The target is a SirA family protein from Alphaproteobacteria, possibly a single domain of it. Its binding site is a mostly helical surface with a hydrophobic centre, bordered by charged side chains and loops.

Target sequence: MQDSHDIVTTLDLTGLKCPLPVLKARRAVKAMADQGETGVIAVLADDPAAPLDFQHFCDTSGLALLRNDAEGGVFTLHIEVRADSLQGN

The starting design is a 92-residue helical minibinder: SNLSPEERLNRAIFNLLLRLFKRTLKKLSSAEQVKLAAEFLDEFHKFFPKSMHKMENEAAMKILYKVDKKKGASAKELAKAKAVGAKFKAKQ

In silico complex, binder last:
Amino acid sequence: MQDSHDIVTTLDLTGLKCPLPVLKARRAVKAMADQGETGVIAVLADDPAAPLDFQHFCDTSGLALLRNDAEGGVFTLHIEVRADSLQGN
Amino acid sequence: SNLSPEERLNRAIFNLLLRLFKRTLKKLSSAEQVKLAAEFLDEFHKFFPKSMHKMENEAAMKILYKVDKKKGASAKELAKAKAVGAKFKAKQ
Repeated sequence: MQDSHDIVTTLDLTGLKCPLPVLKARRAVKAMADQGETGVIAVLADDPAAPLDFQHFCDTSGLALLRNDAEGGVFTLHIEVRADSLQGN
Repeated sequence: SNLSPEERLNRAIFNLLLRLFKRTLKKLSSAEQVKLAAEFLDEFHKFFPKSMHKMENEAAMKILYKVDKKKGASAKELAKAKAVGAKFKAKQ
């Protein structure tokens, strides 16, 4: 049985300055939701602003941020996507 | 005057992204500002519906005006930022 927390895709957005990682992640969330998919988009980022900016994005968007931690100078962020994500409900 | 719930959300996300973008610009040289502005606008054109692109054009012009006023941006970098804006207009 597939869990709604399975990682569907991983985005390597290291080397990019915020808010570019947030823009690209939003595109991936929208594409996945439009296809009716559920799961997790994993984001790798290394701009020091990324943890806070992704939290603000998820709060504004009504998305769950399931993981937000750092290893070796890289932040790992997990965004839960549901079929109704980004519809403004 | 009646935005759909999705359009209201897109506007809120755009306003957040613009605030984050302006924050980042404050930490950069004028040349770096122009480069980031060009990259931001290029990515934005890929993601939002055409109704949002009018707001993006206004924001882009404000950023380009601010960069030009500082007089630190090279003519080549400023031309690149303007070309991104013109590409967006041409696609409307």

Target P19, L20, V22, L23 and F57 supply the nonpolar surface, with K17, K24, R26, R27, K30 and D53 around it and the tail from L86 to N89 at one edge. The binder meets this site mainly through its first two helices. All statements about structure and binding here rest on computation, not experiment. Each variant is compared with its parent sequence, the best design up to that point.

## Variant 1: P to S at position 5

Binder P5, early in helix 1, rests against target G88. With serine in place, the target is predicted to be engaged less well than by the parent sequence. S5 only grazes target Q87 and G88, and binder E6 loses its backbone hydrogen bond to Q87. The rigid proline ring may help to seat the target's tail.

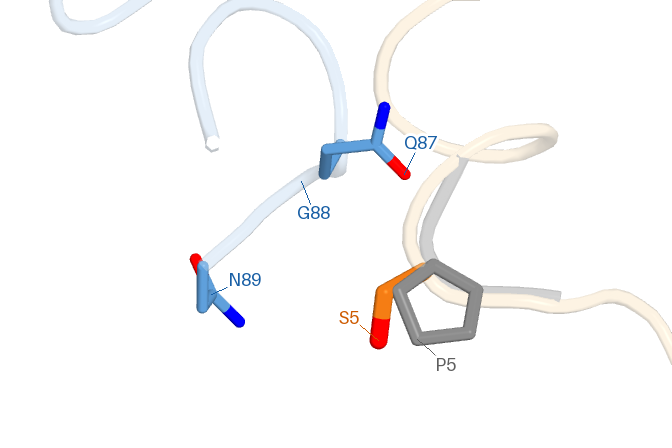
P to S at position 5, with the old side chain gray, the new one orange, and target Q87, G88 and N89 blue. Only one of the repeated predictions is pictured each time, with dashes for its possible hydrogen bonds; the text counts only contacts that most of the models share.

## Variant 2: L to T at position 16

Binder L16, in helix 1, lies against target H56 and F57. Versus the parent sequence, the threonine variant is predicted to be the weaker binder. T16 forms a hydrogen bond to target T60 but leaves both rings, suggesting that the polar contact does not repay the lost packing.

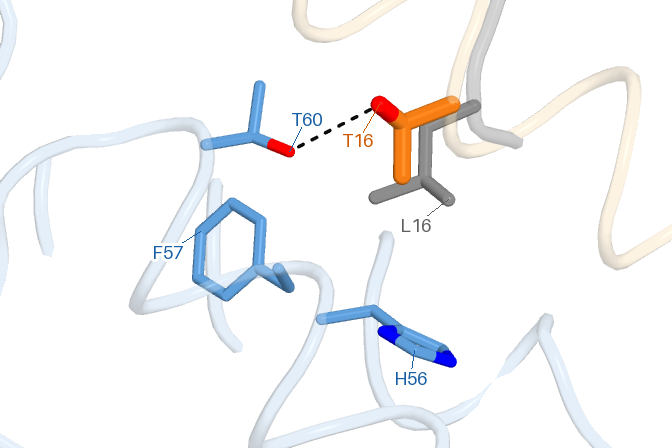
L to T at position 16, with target H56, F57 and T60.

## Variant 3: T to M at position 24

Binder T24, in helix 1, hydrogen-bonds to the backbone of target C18. Methionine replaces it, and predicted affinity falls. M24 touches target K17 and C18, but it has no hydroxyl, and the missing hydrogen bond probably explains the decline.

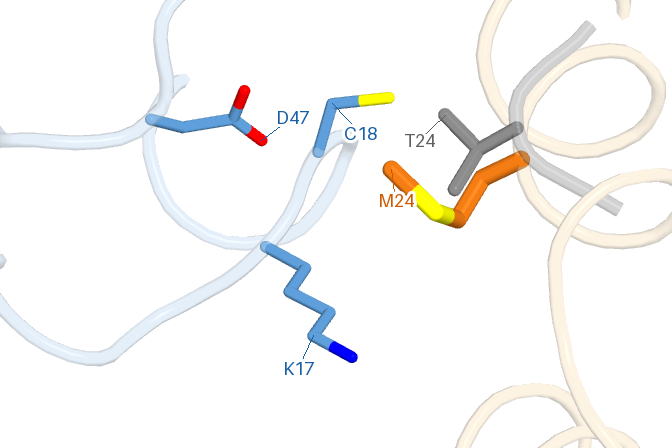
T to M at position 24, with target K17, C18 and D47.

## Variant 4: R to I at position 23

Binder R23, in helix 1, forms a salt bridge with target D53. With isoleucine in place, modelled binding is poorer than for the parent sequence. I23 makes no lasting contact with the target, so the likely cost is the lost charge pair.

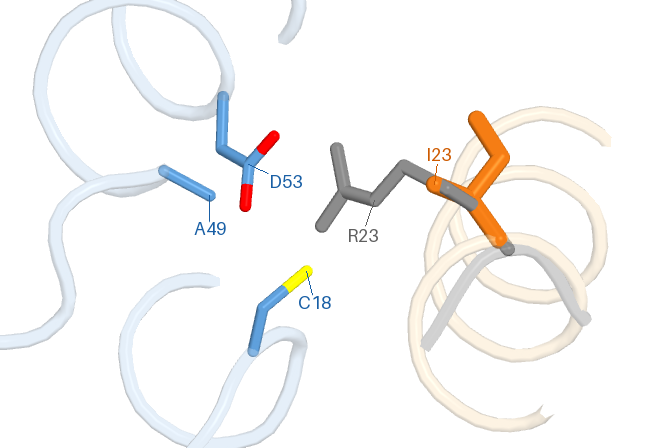
R to I at position 23, with target C18, A49 and D53.

## Variant 5: L to H at position 9

Binder L9, in helix 1, contacts target L86 and G88. The histidine variant is expected to bind more weakly than the parent sequence. H9 touches target S61 and L86, while binder E6 loses its contacts with target K30 and Q87. The more polar ring appears to disturb how the nearby tail lies.

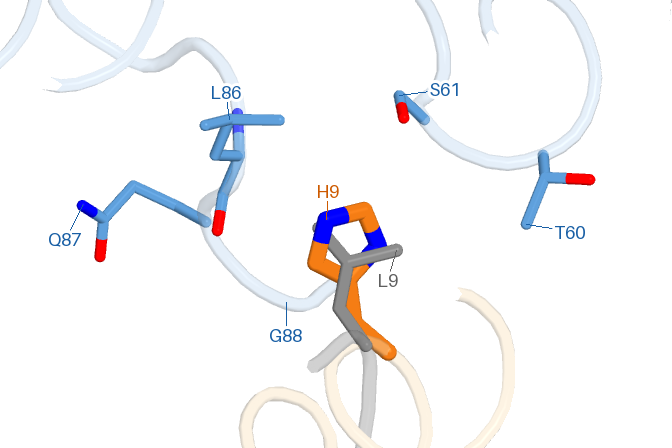
L to H at position 9, with target S61, L86, Q87 and G88.

## Variant 6: P to T at position 5

Threonine replaces binder P5, the helix 1 residue resting on target G88, and computed affinity drops. T5 has no stable target contact. Binder E6 also loses its backbone bond to target Q87, and binder L9 and I13 part from target G88 and F57, respectively. As with serine, a small hydroxyl side chain seems a poor substitute for the ring.

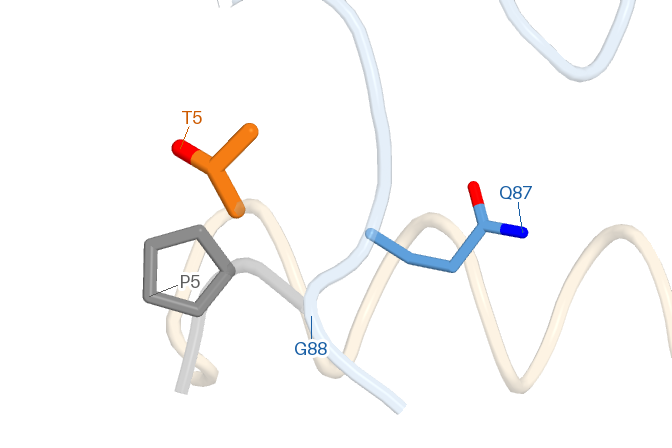
P to T at position 5, with target Q87 and G88.

## Variant 7: F to N at position 47

Binder F47, in helix 2, leans on target R27. With asparagine in place, the target is predicted to be engaged better, and this variant becomes the parent sequence. N47 packs against target L23 and R27, hydrogen-bonds to their backbones, and also bonds to target R26. Binder K46 now touches R27 too. The compact amide probably fits close enough to the target helix to make bonds that a phenyl ring cannot.

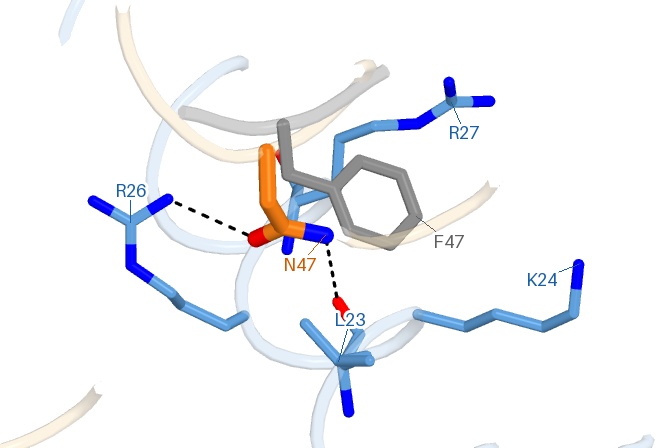
F to N at position 47, with target L23, K24, R26 and R27.

## Variant 8: E to R at position 43

Binder E43, in helix 2, packs against target L23 and K24 and forms salt bridges with K24 and R27. Versus the parent sequence, the arginine variant is predicted to be a far weaker binder. R43 touches target L20 and L23, but both bridges disappear, as do several contacts elsewhere. Its positive charge sits near target K24, so repulsion probably replaces attraction.

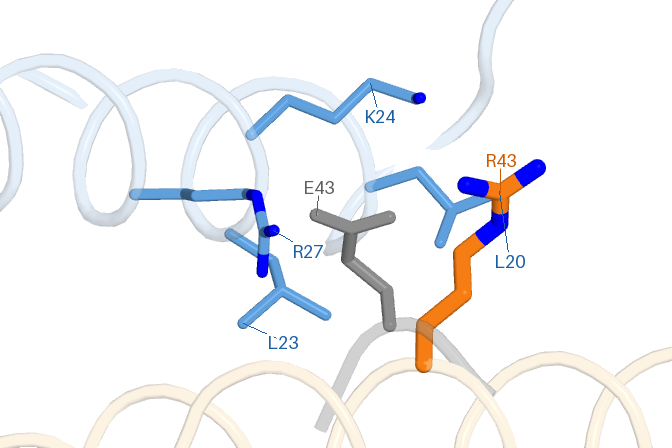
E to R at position 43, with target L20, L23, K24 and R27.

## Variant 9: Y to F at position 65

Binder Y65, in helix 3, has no persistent contact with the target. Phenylalanine replaces it, and predicted affinity holds about steady. F65 is likewise out of contact, suggesting that the hydroxyl matters little to binding. The parent sequence is retained.

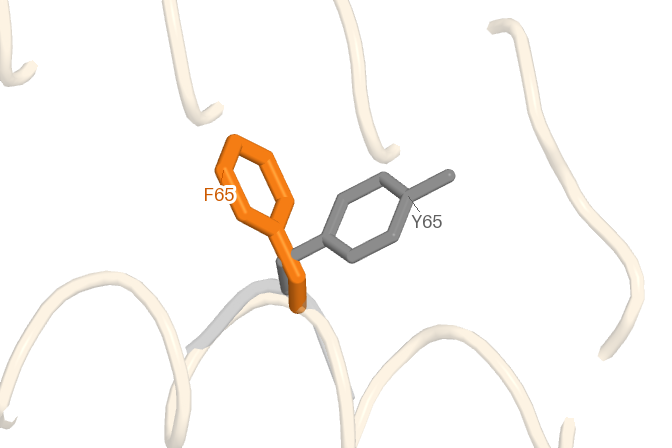
Y to F at position 65, with no target residue near enough to show.

## Variant 10: F to L at position 44

Binder F44, in helix 2, sits against target L23. With leucine in place, modelled binding is better than for the parent sequence, and the replacement is carried forward. L44 only brushes L23, so the direct contacts do not explain the gain.

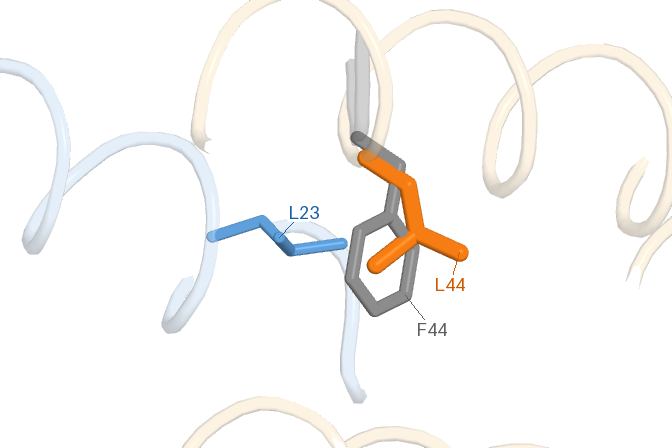
F to L at position 44, with target L23.

## Variant 11: N to D at position 10

Binder N10, in helix 1, hydrogen-bonds to target R26. The aspartate variant is expected to bind about as well as the parent sequence and is not adopted. D10 makes a salt bridge with R26, whose added attraction may be offset by the cost of removing water from a charged group.

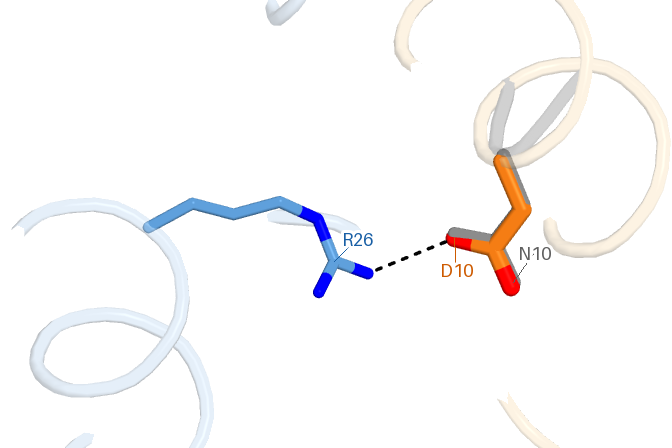
N to D at position 10, with target R26.

## Variant 12: L to M at position 20

Binder L20, in helix 1, touches target P19 and D53. Methionine takes its place, and computed affinity is essentially unchanged. M20 reaches the same residues, so either nonpolar side chain appears to fill the space. Leucine stays.

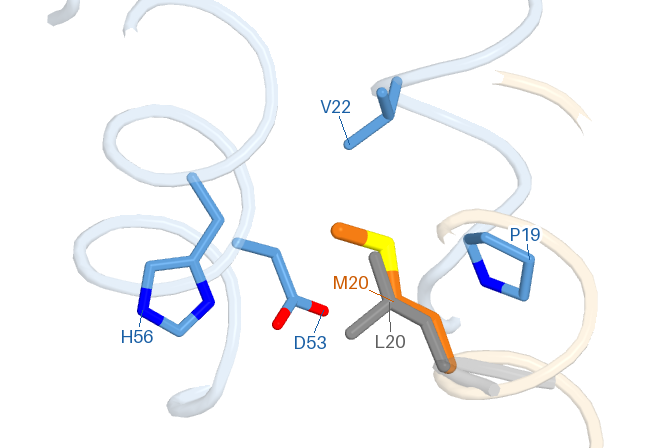
L to M at position 20, with target P19, V22, D53 and H56.

## Variant 13: L to K at position 36

Binder L36, in helix 2, packs against target L20. With lysine in place, predicted binding is worse than for the parent sequence. K36 finds no steady partner on the target, and binder L28 and E43 lose packing against target K17 and K24, respectively. A charged side chain is probably a poor cover for the target's leucine.

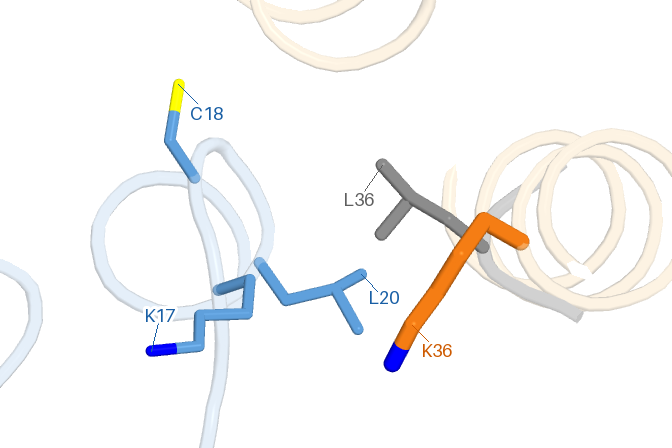
L to K at position 36, with target K17, C18 and L20.

## Variant 14: E to D at position 6

Binder E6, in helix 1, forms a salt bridge with target K30 and meets target Q87 through packing and a backbone hydrogen bond. Versus the parent sequence, the aspartate variant is modelled as the weaker binder. D6 trades these contacts for a hydrogen bond to the backbone of target G88, and binder P5 and L9 gain tail contacts. The shorter carboxylate may draw the tail into a less favorable position.

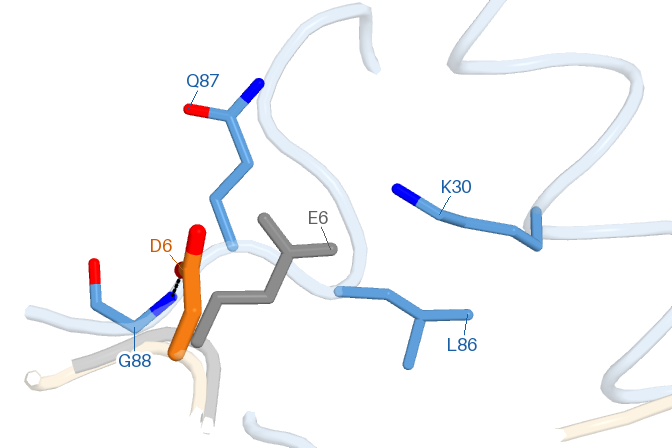
E to D at position 6, with target K30, L86, Q87 and G88.

## Variant 15: N to Y at position 47

Binder N47 hydrogen-bonds to target R26 and the backbones of target L23 and R27. Tyrosine replaces it, and predicted affinity falls. Y47 bonds to and packs against R27 alone, while binder E43 loses its salt bridge to that arginine and binder K46 its packing. Like phenylalanine, tyrosine seems too bulky to approach the target backbone.

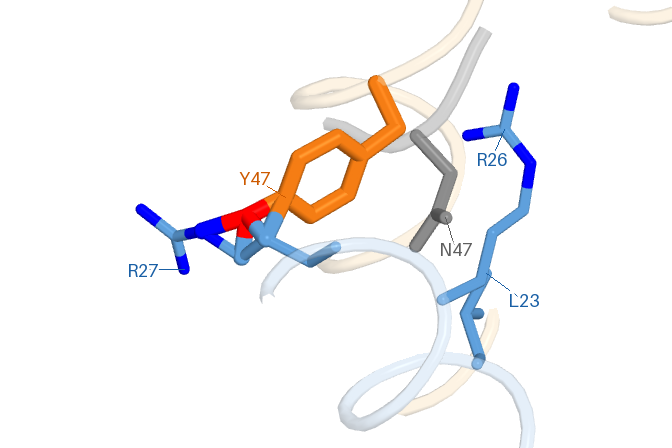
N to Y at position 47, with target L23, R26 and R27.

## Variant 16: E to V at position 6

Binder E6 pairs with target K30 and contacts target Q87. With valine in place, the target is predicted to be engaged about as well as by the parent sequence, which is kept. V6 retains only the packing against Q87, and binder L9 gains contact with target S61. The salt bridge thus looks dispensable, and the aspartate result may instead reflect lost Q87 packing or a shifted tail.

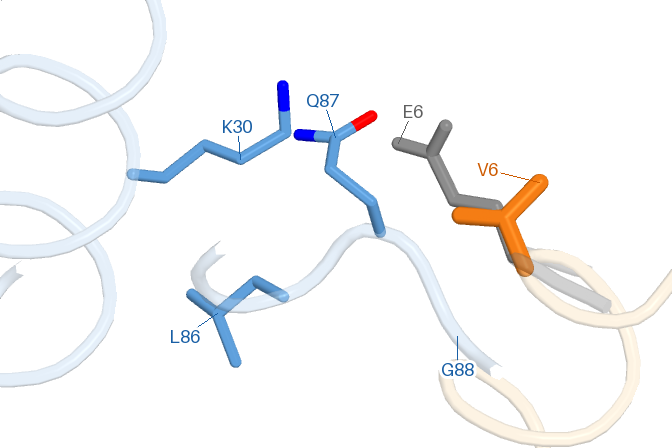
E to V at position 6, with target K30, L86, Q87 and G88.

## Variant 17: D to M at position 68

Binder D68, in helix 3, makes no sustained target contact. Methionine replaces it, and predicted affinity rises, so the replacement is kept. M68 also stays off the target, although binder T24 and L44 now pack against target K17 and L23, respectively. An indirect effect on the binder's helices is possible, but no direct contact accounts for the gain.

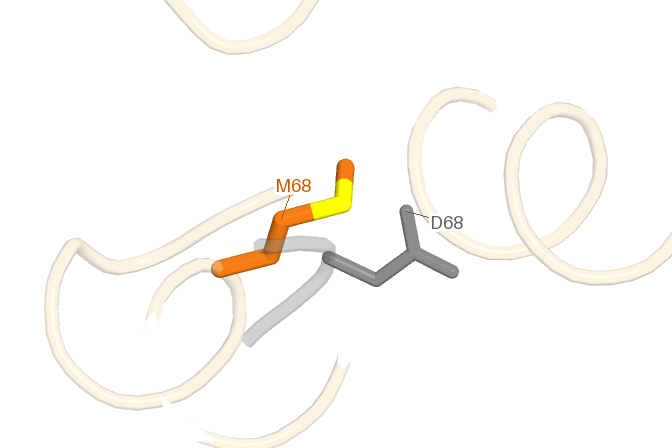
D to M at position 68, with the old binder laid onto the new pose and no target residue near enough to show.

## Final design and target preferences

The best design combines F to N at position 47, F to L at position 44 and D to M at position 68. Its interface is modelled with confidence, and it is predicted to bind far better than the starting design.

Final sequence: SNLSPEERLNRAIFNLLLRLFKRTLKKLSSAEQVKLAAEFLDELHKNFPKSMHKMENEAAMKILYKVMKKKGASAKELAKAKAVGAKFKAKQ

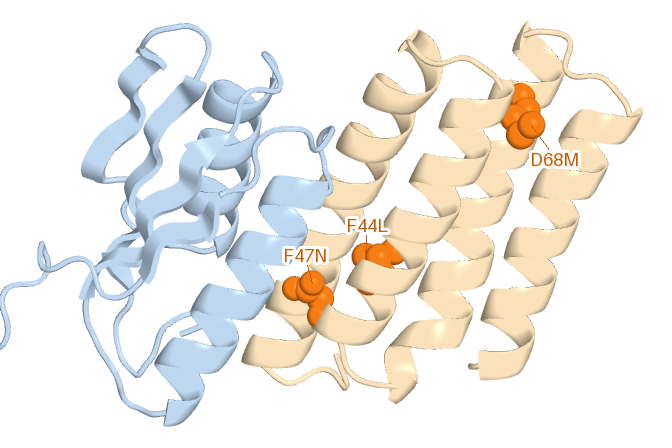
The final complex, with the target pale blue, the binder pale orange and side chains that differ from the start as orange spheres.

The predictions favor a nonpolar binder face, with L16 against target H56 and F57, L36 against target L20, and leucine or methionine at position 20. Binder I13, L17, F21 and F40 extend this face but are not varied. Proline at position 5 and leucine at position 9 suit the target's tail. Leucine at position 44 and methionine at position 68 are also preferred, for less evident reasons.

Around this face, the models favor matched polar groups: binder E43 against target K24 and R27, binder R23 against target D53, and the compact binder side chains T24 and N47 bonding to the target backbone. Position 10 accepts asparagine or aspartate, and position 6 glutamate or valine.

The predictions argue most strongly against a positive charge at binder position 43. They also disfavor aromatic rings at position 47, aspartate at position 6, nonpolar replacements at positions 23 and 24, and polar replacements at positions 5, 9, 16 and 36.